# A minibinder against a STAS/SEC14 domain-containing protein from Flavobacteriaceae

The binder covers a surface of this Flavobacteriaceae protein where largely polar loops run beside a helical patch of aromatic and aliphatic side chains. It is an 87-residue helical minibinder that faces the target mainly with helix 2, helix 3 and the loop leading into helix 4. All structures and binding outcomes here come from computation, and none has been measured.

Target sequence: MRDKLTFEFGEVSIFENYIIVVMNEGIIVEPKYNDDLIEMRDTYFYDRPFGYISHRKNSYSVDPKIYFETSKIFNLVAFAIVSVNEINIDNSNLEQKFLKQPIKKFTSLPEAVEWIESLV

Starting binder sequence: GKKRIKELQAQLLALAKKLGPTMERGVRLVFKFIEEAPEEVNAELAKALLADNLSAQKPNNPDEQKIIRKMIELVGELGEEVEEENN

Computed backbone of the complex, before any changes:
Amino acid sequence: MRDKLTFEFGEVSIFENYIIVVMNEGIIVEPKYNDDLIEMRDTYFYDRPFGYISHRKNSYSVDPKIYFETSKIFNLVAFAIVSVNEINIDNSNLEQKFLKQPIKKFTSLPEAVEWIESLV
Amino acid sequence: GKKRIKELQAQLLALAKKLGPTMERGVRLVFKFIEEAPEEVNAELAKALLADNLSAQKPNNPDEQKIIRKMIELVGELGEEVEEENN
């Protein structure tokens, strides 16, 4: 882990080729938080490819408008969703419809990291 | 029709309230998004947006998991009704 950032929406752990994002309990993920993600990208990655791992440890909600902004991050190359929810919804179609990047769901953080690193 | 869409939305909202205020707000945001940009939203997109909010919930017991499964069924029906209205 190269760094760890705390934002209003949650915590971002910075690694060489990916980030792990943990949203705070009860947060609404809003488009304005994409500015923080872009500033993080400019500080740690610049134009290097990196992956985004959503580690879903808390209950939160998403404003659909965020998807338009996140897909515009040109060097964000893949999304992984890590959730231990055994009865879960396959939301890959959602991200594929808004995100031009591949997205995959895992129940294990190490597996998600391995997959992301194979793409960066 | 439009009355069936509202019935499905009301059922989804009632179930979302049982999961908590975070899920309720998420569902309301999606309904607002669908209303504000109907020509840009299709059945698959409406389903996908609701499913993402459901997947961002951490159920704490089997009853909450059951509610989530029921909401998935209703999301499917809502997507079909939205597609019919756009035709």

Each trial is compared with the baseline, the best design up to that point. Substitutions carry forward only when their variant becomes the baseline.

## The end of helix 3 and the adjoining loop

Trial 1 is Ser55Glu, at a binder serine that hydrogen-bonds to target Arg56. The variant is level with the baseline by the score. Glu55 forms a salt bridge with target Lys105 and hydrogen-bonds to Asn91 and the Ile89 backbone. These gains may only offset the lost arginine bond and the cost of desolvating a charge.

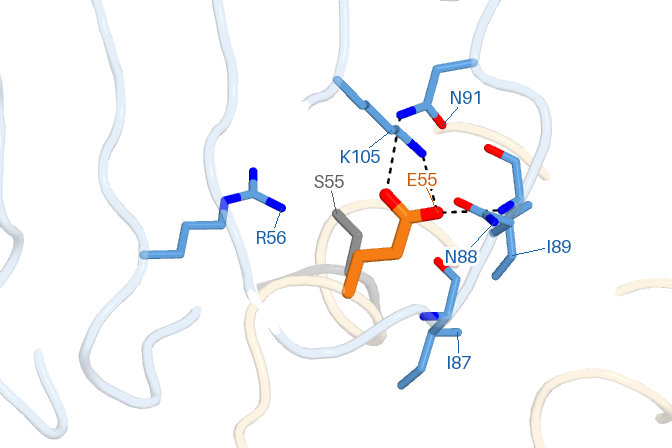
Ser55Glu near target Arg56, Ile89, Asn91 and Lys105, with the old side chain gray, the new one orange and target residues blue. Only one of the repeated predictions is pictured each time, with dashes for its possible hydrogen bonds; the text follows the consensus of the predictions, so the two can differ.

Trial 2 combines Arg25Tyr + Ala56Thr + Arg69Tyr. The original residues, on helices 2, 3 and 4, touch target Ile28, Tyr60 and Ile87 respectively. Expected affinity is about unchanged. Tyr25 stays on Ile28, Thr56 adds contact with target Arg56 and another bond to the Tyr60 backbone, and Tyr69 only grazes target Glu86. Gains and losses may cancel.

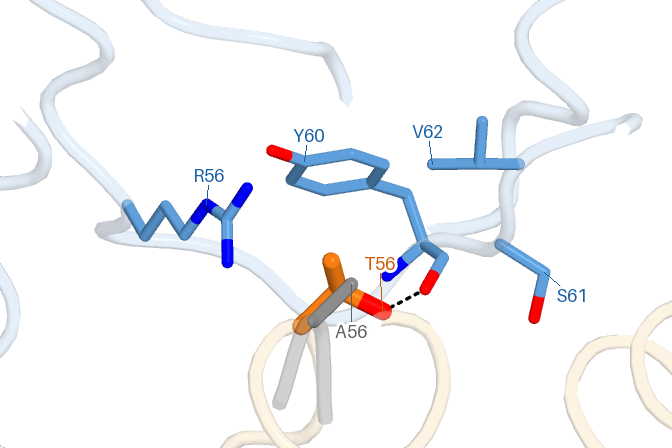
Ala56Thr beside target Arg56, Tyr60, Ser61 and Val62.

Trial 3, Lys58Val, changes a loop residue whose backbone hydrogen-bonds to target Ser59. The modelled interface improves, and this variant becomes the baseline. Val58 keeps that bond and rests against target Asn58. A short, branched side chain may suit the loop better than a flexible lysine that has no charged partner in this pose.

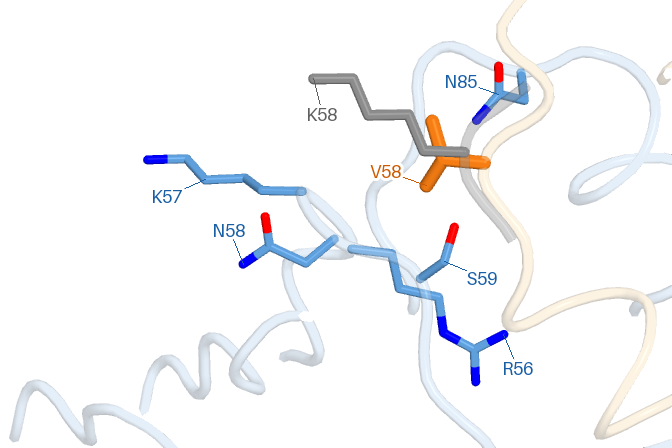
Lys58Val with target Lys57, Asn58 and Ser59.

Trial 4 makes Asn60Phe in the same loop, where the asparagine has no lasting target contact. It is expected neither to help nor to hurt. Phe60 reaches target Asn85, but binder Phe33 and Leu45 lose contacts on the target's helices, possibly offsetting the gain.

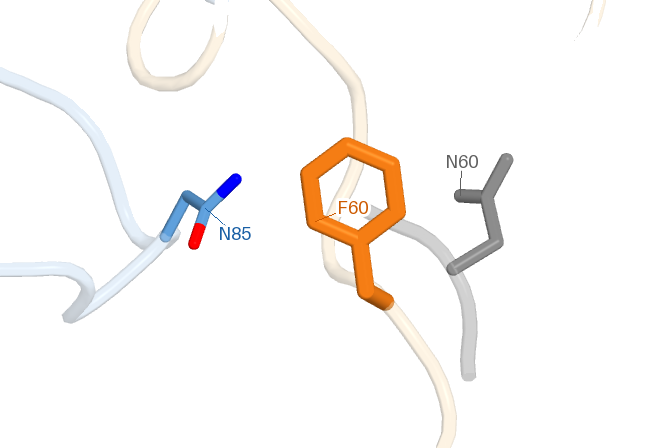
Asn60Phe next to target Asn85.

## Helices 2 and 3 and the target loop around Tyr60

Trial 5 is Thr22Ile + Leu45Met + Ala48Gly. On helix 2, Thr22 lies against target Ser59 and Tyr60; on helix 3, Leu45 meets target Phe98 and Ala48 meets Leu94. The modelled interface is about as good as before. Ile22 adds target Gly26 and Met45 adds Lys97, while Gly48 scarcely reaches Leu94. The extra packing may balance the missing methyl group.

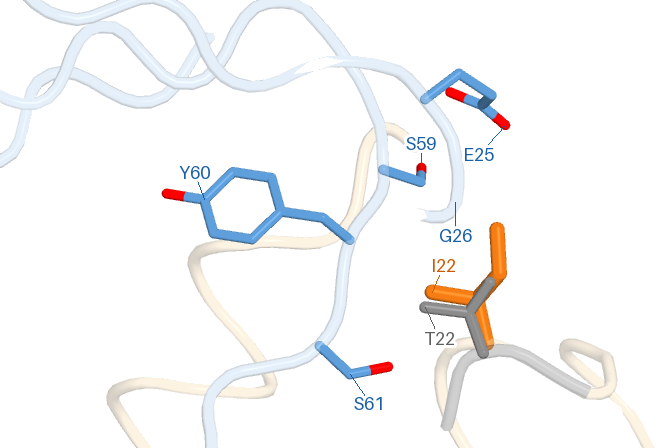
Thr22Ile among target Gly26, Ser59, Tyr60 and Ser61.

Trial 6, Leu54Lys, replaces a helix 3 leucine that has no consistent target contact. It is expected to hurt severely, and the variant cannot be placed on the target with any certainty. There are no new contacts to interpret, but the leucine may support the binder's own fold in a way that a charged lysine cannot.

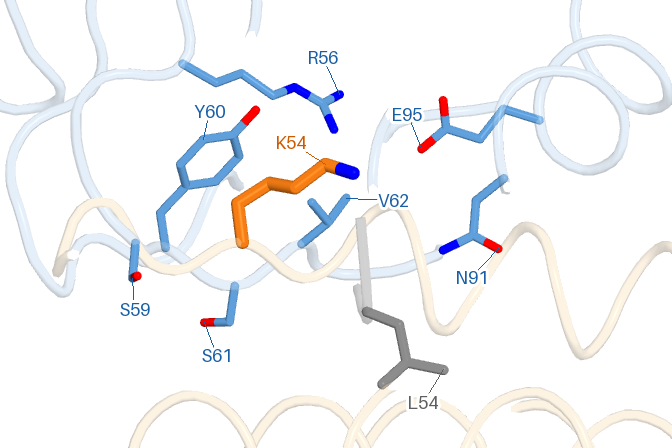
Leu54Lys, with the variant laid onto the earlier design's pose, near target Arg56, Tyr60 and Val62.

In trial 7, Val58Leu lengthens the loop side chain that touches target Asn58. The result is inferior by the score. Leu58 keeps that contact and the backbone bond to target Ser59, and also reaches Lys57, so the contacts do not explain the decline.

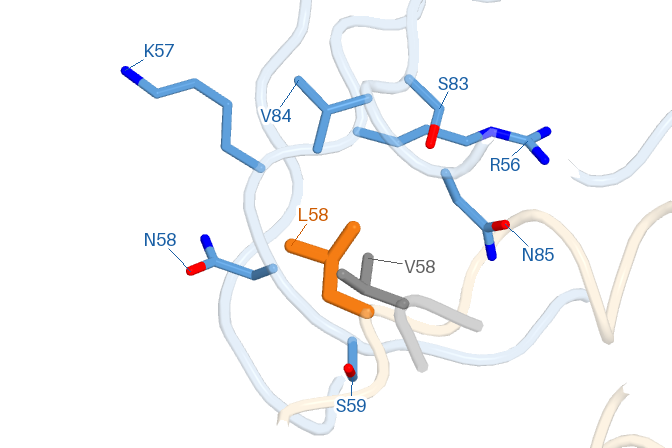
Val58Leu alongside target Lys57, Asn58 and Ser59.

Trial 8, Glu44Gln, removes a charge from a helix 3 residue that just brushes target Lys97. Predicted affinity stays much the same. Gln44 lies against target Asn93 instead, suggesting a peripheral position where the charge matters little.

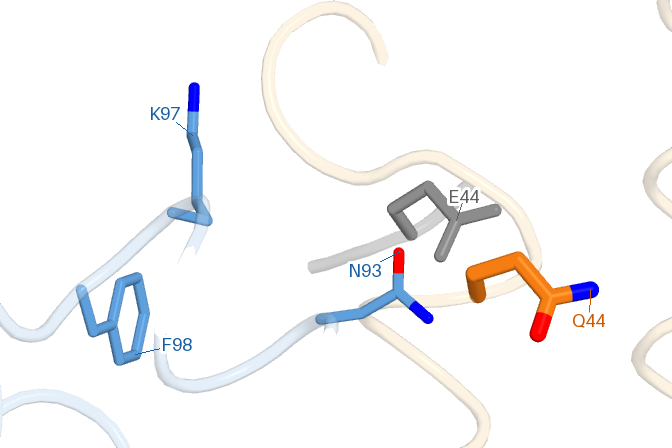
Glu44Gln with target Asn93, Lys97 and Phe98.

Trial 9 is Asn53Gln, at a helix 3 residue that touches target Val62 and hydrogen-bonds to its backbone. The substitution is expected to enhance affinity and joins Val58 in the baseline. Gln53 bonds to the backbones of both target Tyr60 and Val62, while binder Gln57 gives up its bond to Tyr60. The extra methylene probably lets the amide reach this exposed backbone more comfortably.

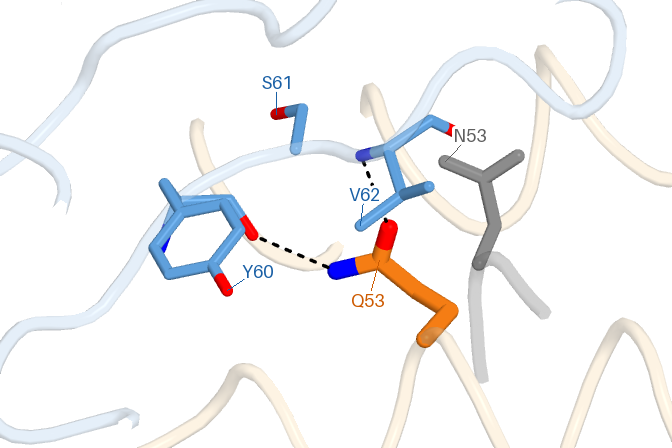
Asn53Gln facing target Tyr60, Ser61 and Val62.

## The target surface from Ile81 to Lys105

Trial 10 applies Asn60Phe to the current baseline, where the asparagine still lacks a regular target partner. This time the modelled interface deteriorates. Phe60 again meets target Asn85, while binder Asn42 and Leu45 lose their contacts with target Asn93. A shift in pose may be responsible, and the contrast with trial 4 suggests that the effect depends on the surrounding sequence.

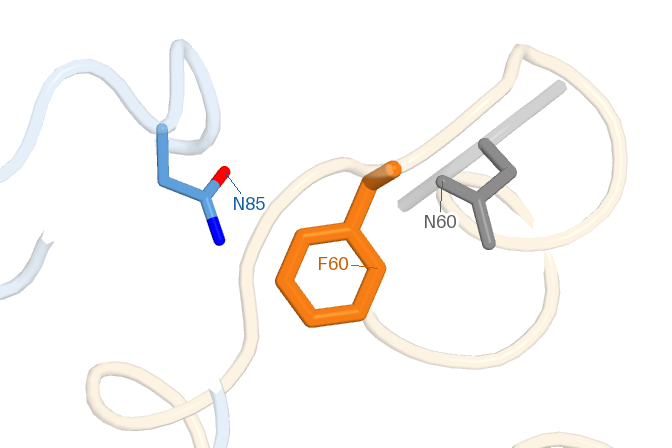
Asn60Phe near target Asn85, with the old binder laid onto the new pose.

Trial 11, Leu45Glu, alters the helix 3 residue that sits against target Asn93, Lys97 and Phe98. It is expected to reduce affinity. Glu45 retains only the Lys97 contact and forms no salt bridge. A carboxylate is probably a poor cover for the Phe98 ring, which both leucine and the methionine of trial 5 reach.

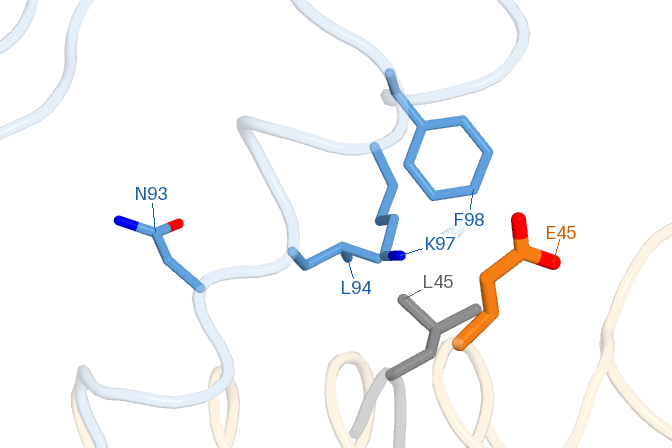
Leu45Glu beside target Asn93, Leu94, Lys97 and Phe98.

Trial 12 combines Ser55Trp + Asn60Phe + Ile68Ala. Ser55 hydrogen-bonds to target Arg56 and, through its backbone, to Ser83; Asn60 has no stable partner; and Ile68, on helix 4, touches target Asn85. The combination is superior by the score, and all three substitutions enter the baseline.

Trp55 spreads across target Ile81, Ser83, Asn85, Ile89, Asn91 and Lys105 and hydrogen-bonds to the Ile87 backbone. Phe60 meets Asn85, and Ala68 lightly touches Ile87. An indole can bury a broad surface while donating a hydrogen bond, which is a plausible source of the gain, although the three effects cannot be separated.

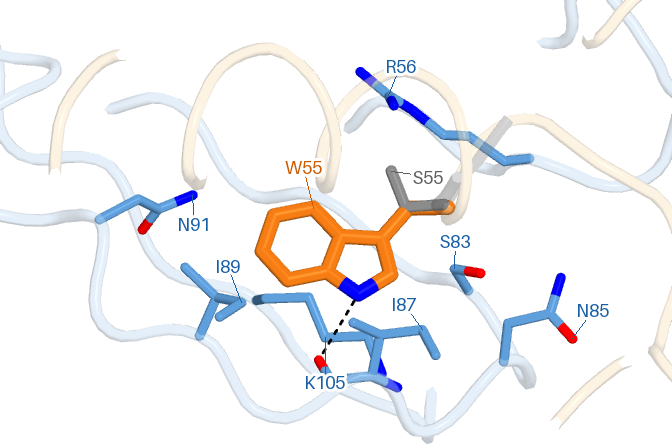
Ser55Trp among target Ser83, Asn85, Ile87, Ile89 and Lys105.

## Around target Glu25, Arg56 and Tyr67

Trial 13, Val58Lys, restores the starting residue where valine contacts target Asn58. The substitution is expected to help and is carried forward. Lys58 keeps the backbone bond to target Ser59 and now forms a salt bridge with Glu25, which the starting design lacks. This could reconcile the result with trial 3: lysine seems preferable once the pose gives its charge a partner.

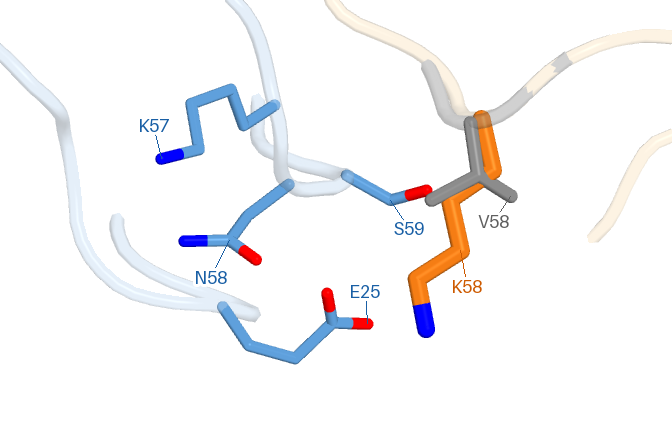
Val58Lys with target Glu25, Asn58 and Ser59.

Trial 14 is Thr22Ile + Trp55Ser + Asp63Glu. Thr22 touches target Ser59 and Tyr60, Trp55 covers the patch around target Ile81 and Ile89, and binder Asp63, on helix 4, makes no persistent contact. The modelled interface deteriorates. Ile22 adds target Gly26, Glu63 remains unengaged, and Ser55 bonds to target Arg56 and touches Asn88 but lacks the indole's broad packing. Losing tryptophan is the likeliest cause, since Ile22 is tolerated in the trial 5 combination, though no variant isolates it.

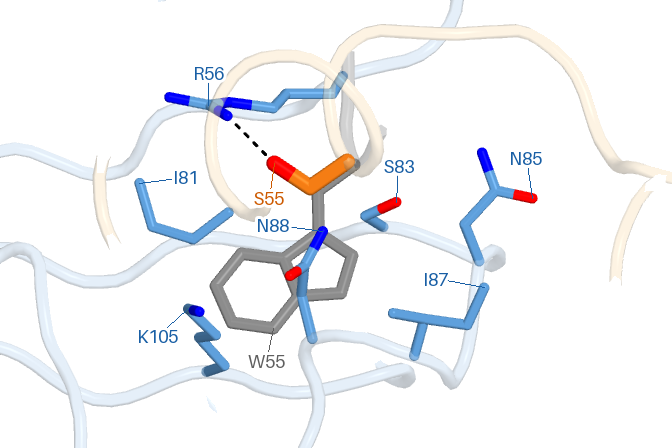
Trp55Ser near target Arg56, Ile81, Ser83 and Asn88.

Trial 15 makes Ala56Leu at the end of helix 3. The alanine sits against target Arg56 and Tyr60 and shares a backbone-to-backbone hydrogen bond with the latter. The variant is far inferior by the score. Leu56 keeps that bond and adds target Ser61 and Val62, but binder Asp52 loses its backbone bond to Arg56, and binder Gln53 its packing against Val62. Leucine probably crowds a space that accommodates alanine or, as in trial 2, threonine.

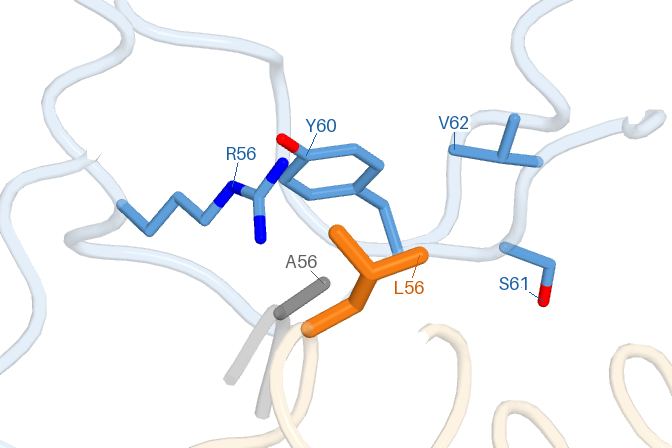
Ala56Leu beside target Arg56, Tyr60, Ser61 and Val62.

Trial 16 tests Ala48Gly alone, removing the helix 3 methyl group that touches target Leu94. The score does not distinguish it from the baseline. Gly48 makes only glancing contact with target Ile89 and Leu94, so the methyl appears to contribute little.

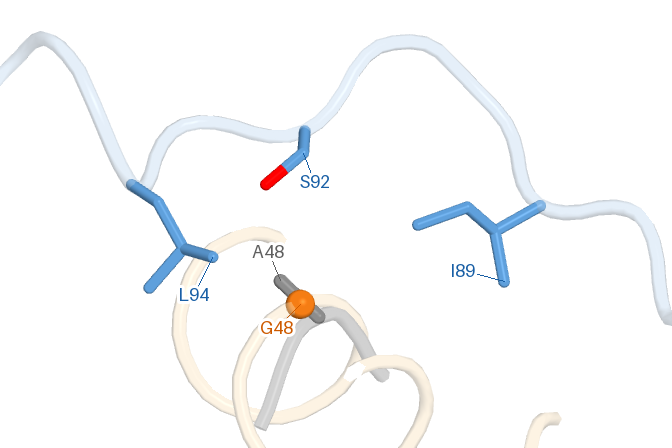
Ala48Gly with target Ile89, Ser92 and Leu94.

Trial 17 combines Asp52Phe + Ala68Leu + Ile72Thr. On helix 3, Asp52 forms a salt bridge with target Arg56 and a hydrogen bond with Tyr67. On helix 4, Ala68 touches target Ile87, and Ile72 touches Ile87 and Ile89. The set is expected to reduce affinity sharply.

Phe52 contacts target Tyr67, Ile81, Leu94 and Ile103 but can make neither of the carboxylate's polar interactions. Leu68 stays on Ile87, Thr72 keeps only Ile89, and binder Trp55 loses Ile89. Depriving Arg56 and Tyr67 of their partner is a likely cost, although the helix 4 substitutions may share the blame.

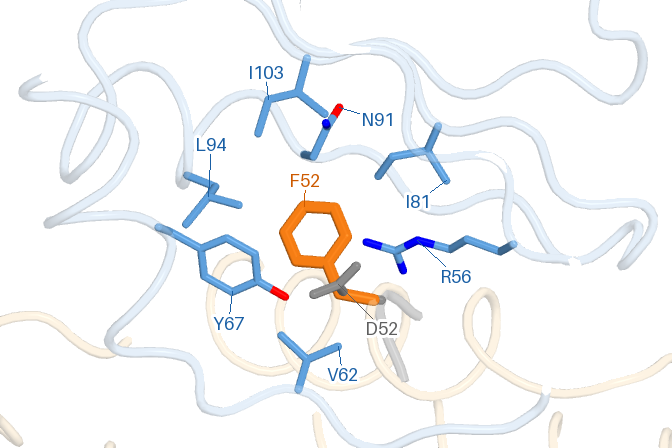
Asp52Phe among target Arg56, Tyr67, Ile81, Leu94 and Ile103.

## The whole interface

The best design is the trial 13 variant, which is far superior to the start by the score and has a confidently predicted interface. It carries Asn53Gln + Ser55Trp + Asn60Phe + Ile68Ala.

Final binder sequence: GKKRIKELQAQLLALAKKLGPTMERGVRLVFKFIEEAPEEVNAELAKALLADQLWAQKPFNPDEQKIARKMIELVGELGEEVEEENN

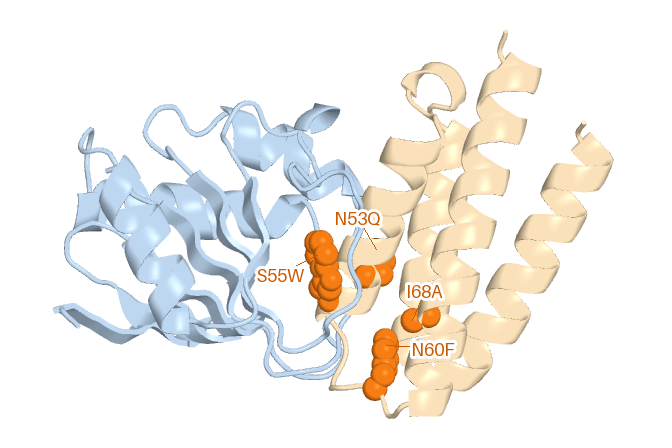
The final complex, with the target pale blue, the binder pale orange and side chains that differ from the start as orange spheres.

The predictions favor an interface centered on the last turns of binder helix 3. Asp52 supplies a carboxylate for target Arg56 and Tyr67, and Gln53 extends an amide to the target backbone at Val62. A small residue at binder position 56 fits against target Tyr60. Trp55 covers the patch around target Ile81, Ile89 and Lys105. The evidence for Asp52 and Trp55 comes from combined substitutions and is therefore less direct.

Around this center, the favored designs keep a nonpolar residue at binder position 45 against target Phe98 and retain Leu54. At binder position 58, lysine is preferred when it can reach target Glu25, and valine when it does not. Helix 2 adds contacts through Thr22, Arg25, Leu29 and Phe33, the last two untested. Binder positions 44 and 48 tolerate the modest changes tried, while Phe60 and Ala68 have no demonstrated benefit of their own.

The predictions disfavor lysine at binder position 54, glutamate at 45, leucine at 56 or 58, and probably an aromatic ring in place of Asp52. Added bulk appears useful only where the target has room for it and the polar contacts of Asp52 and Gln53 stay intact.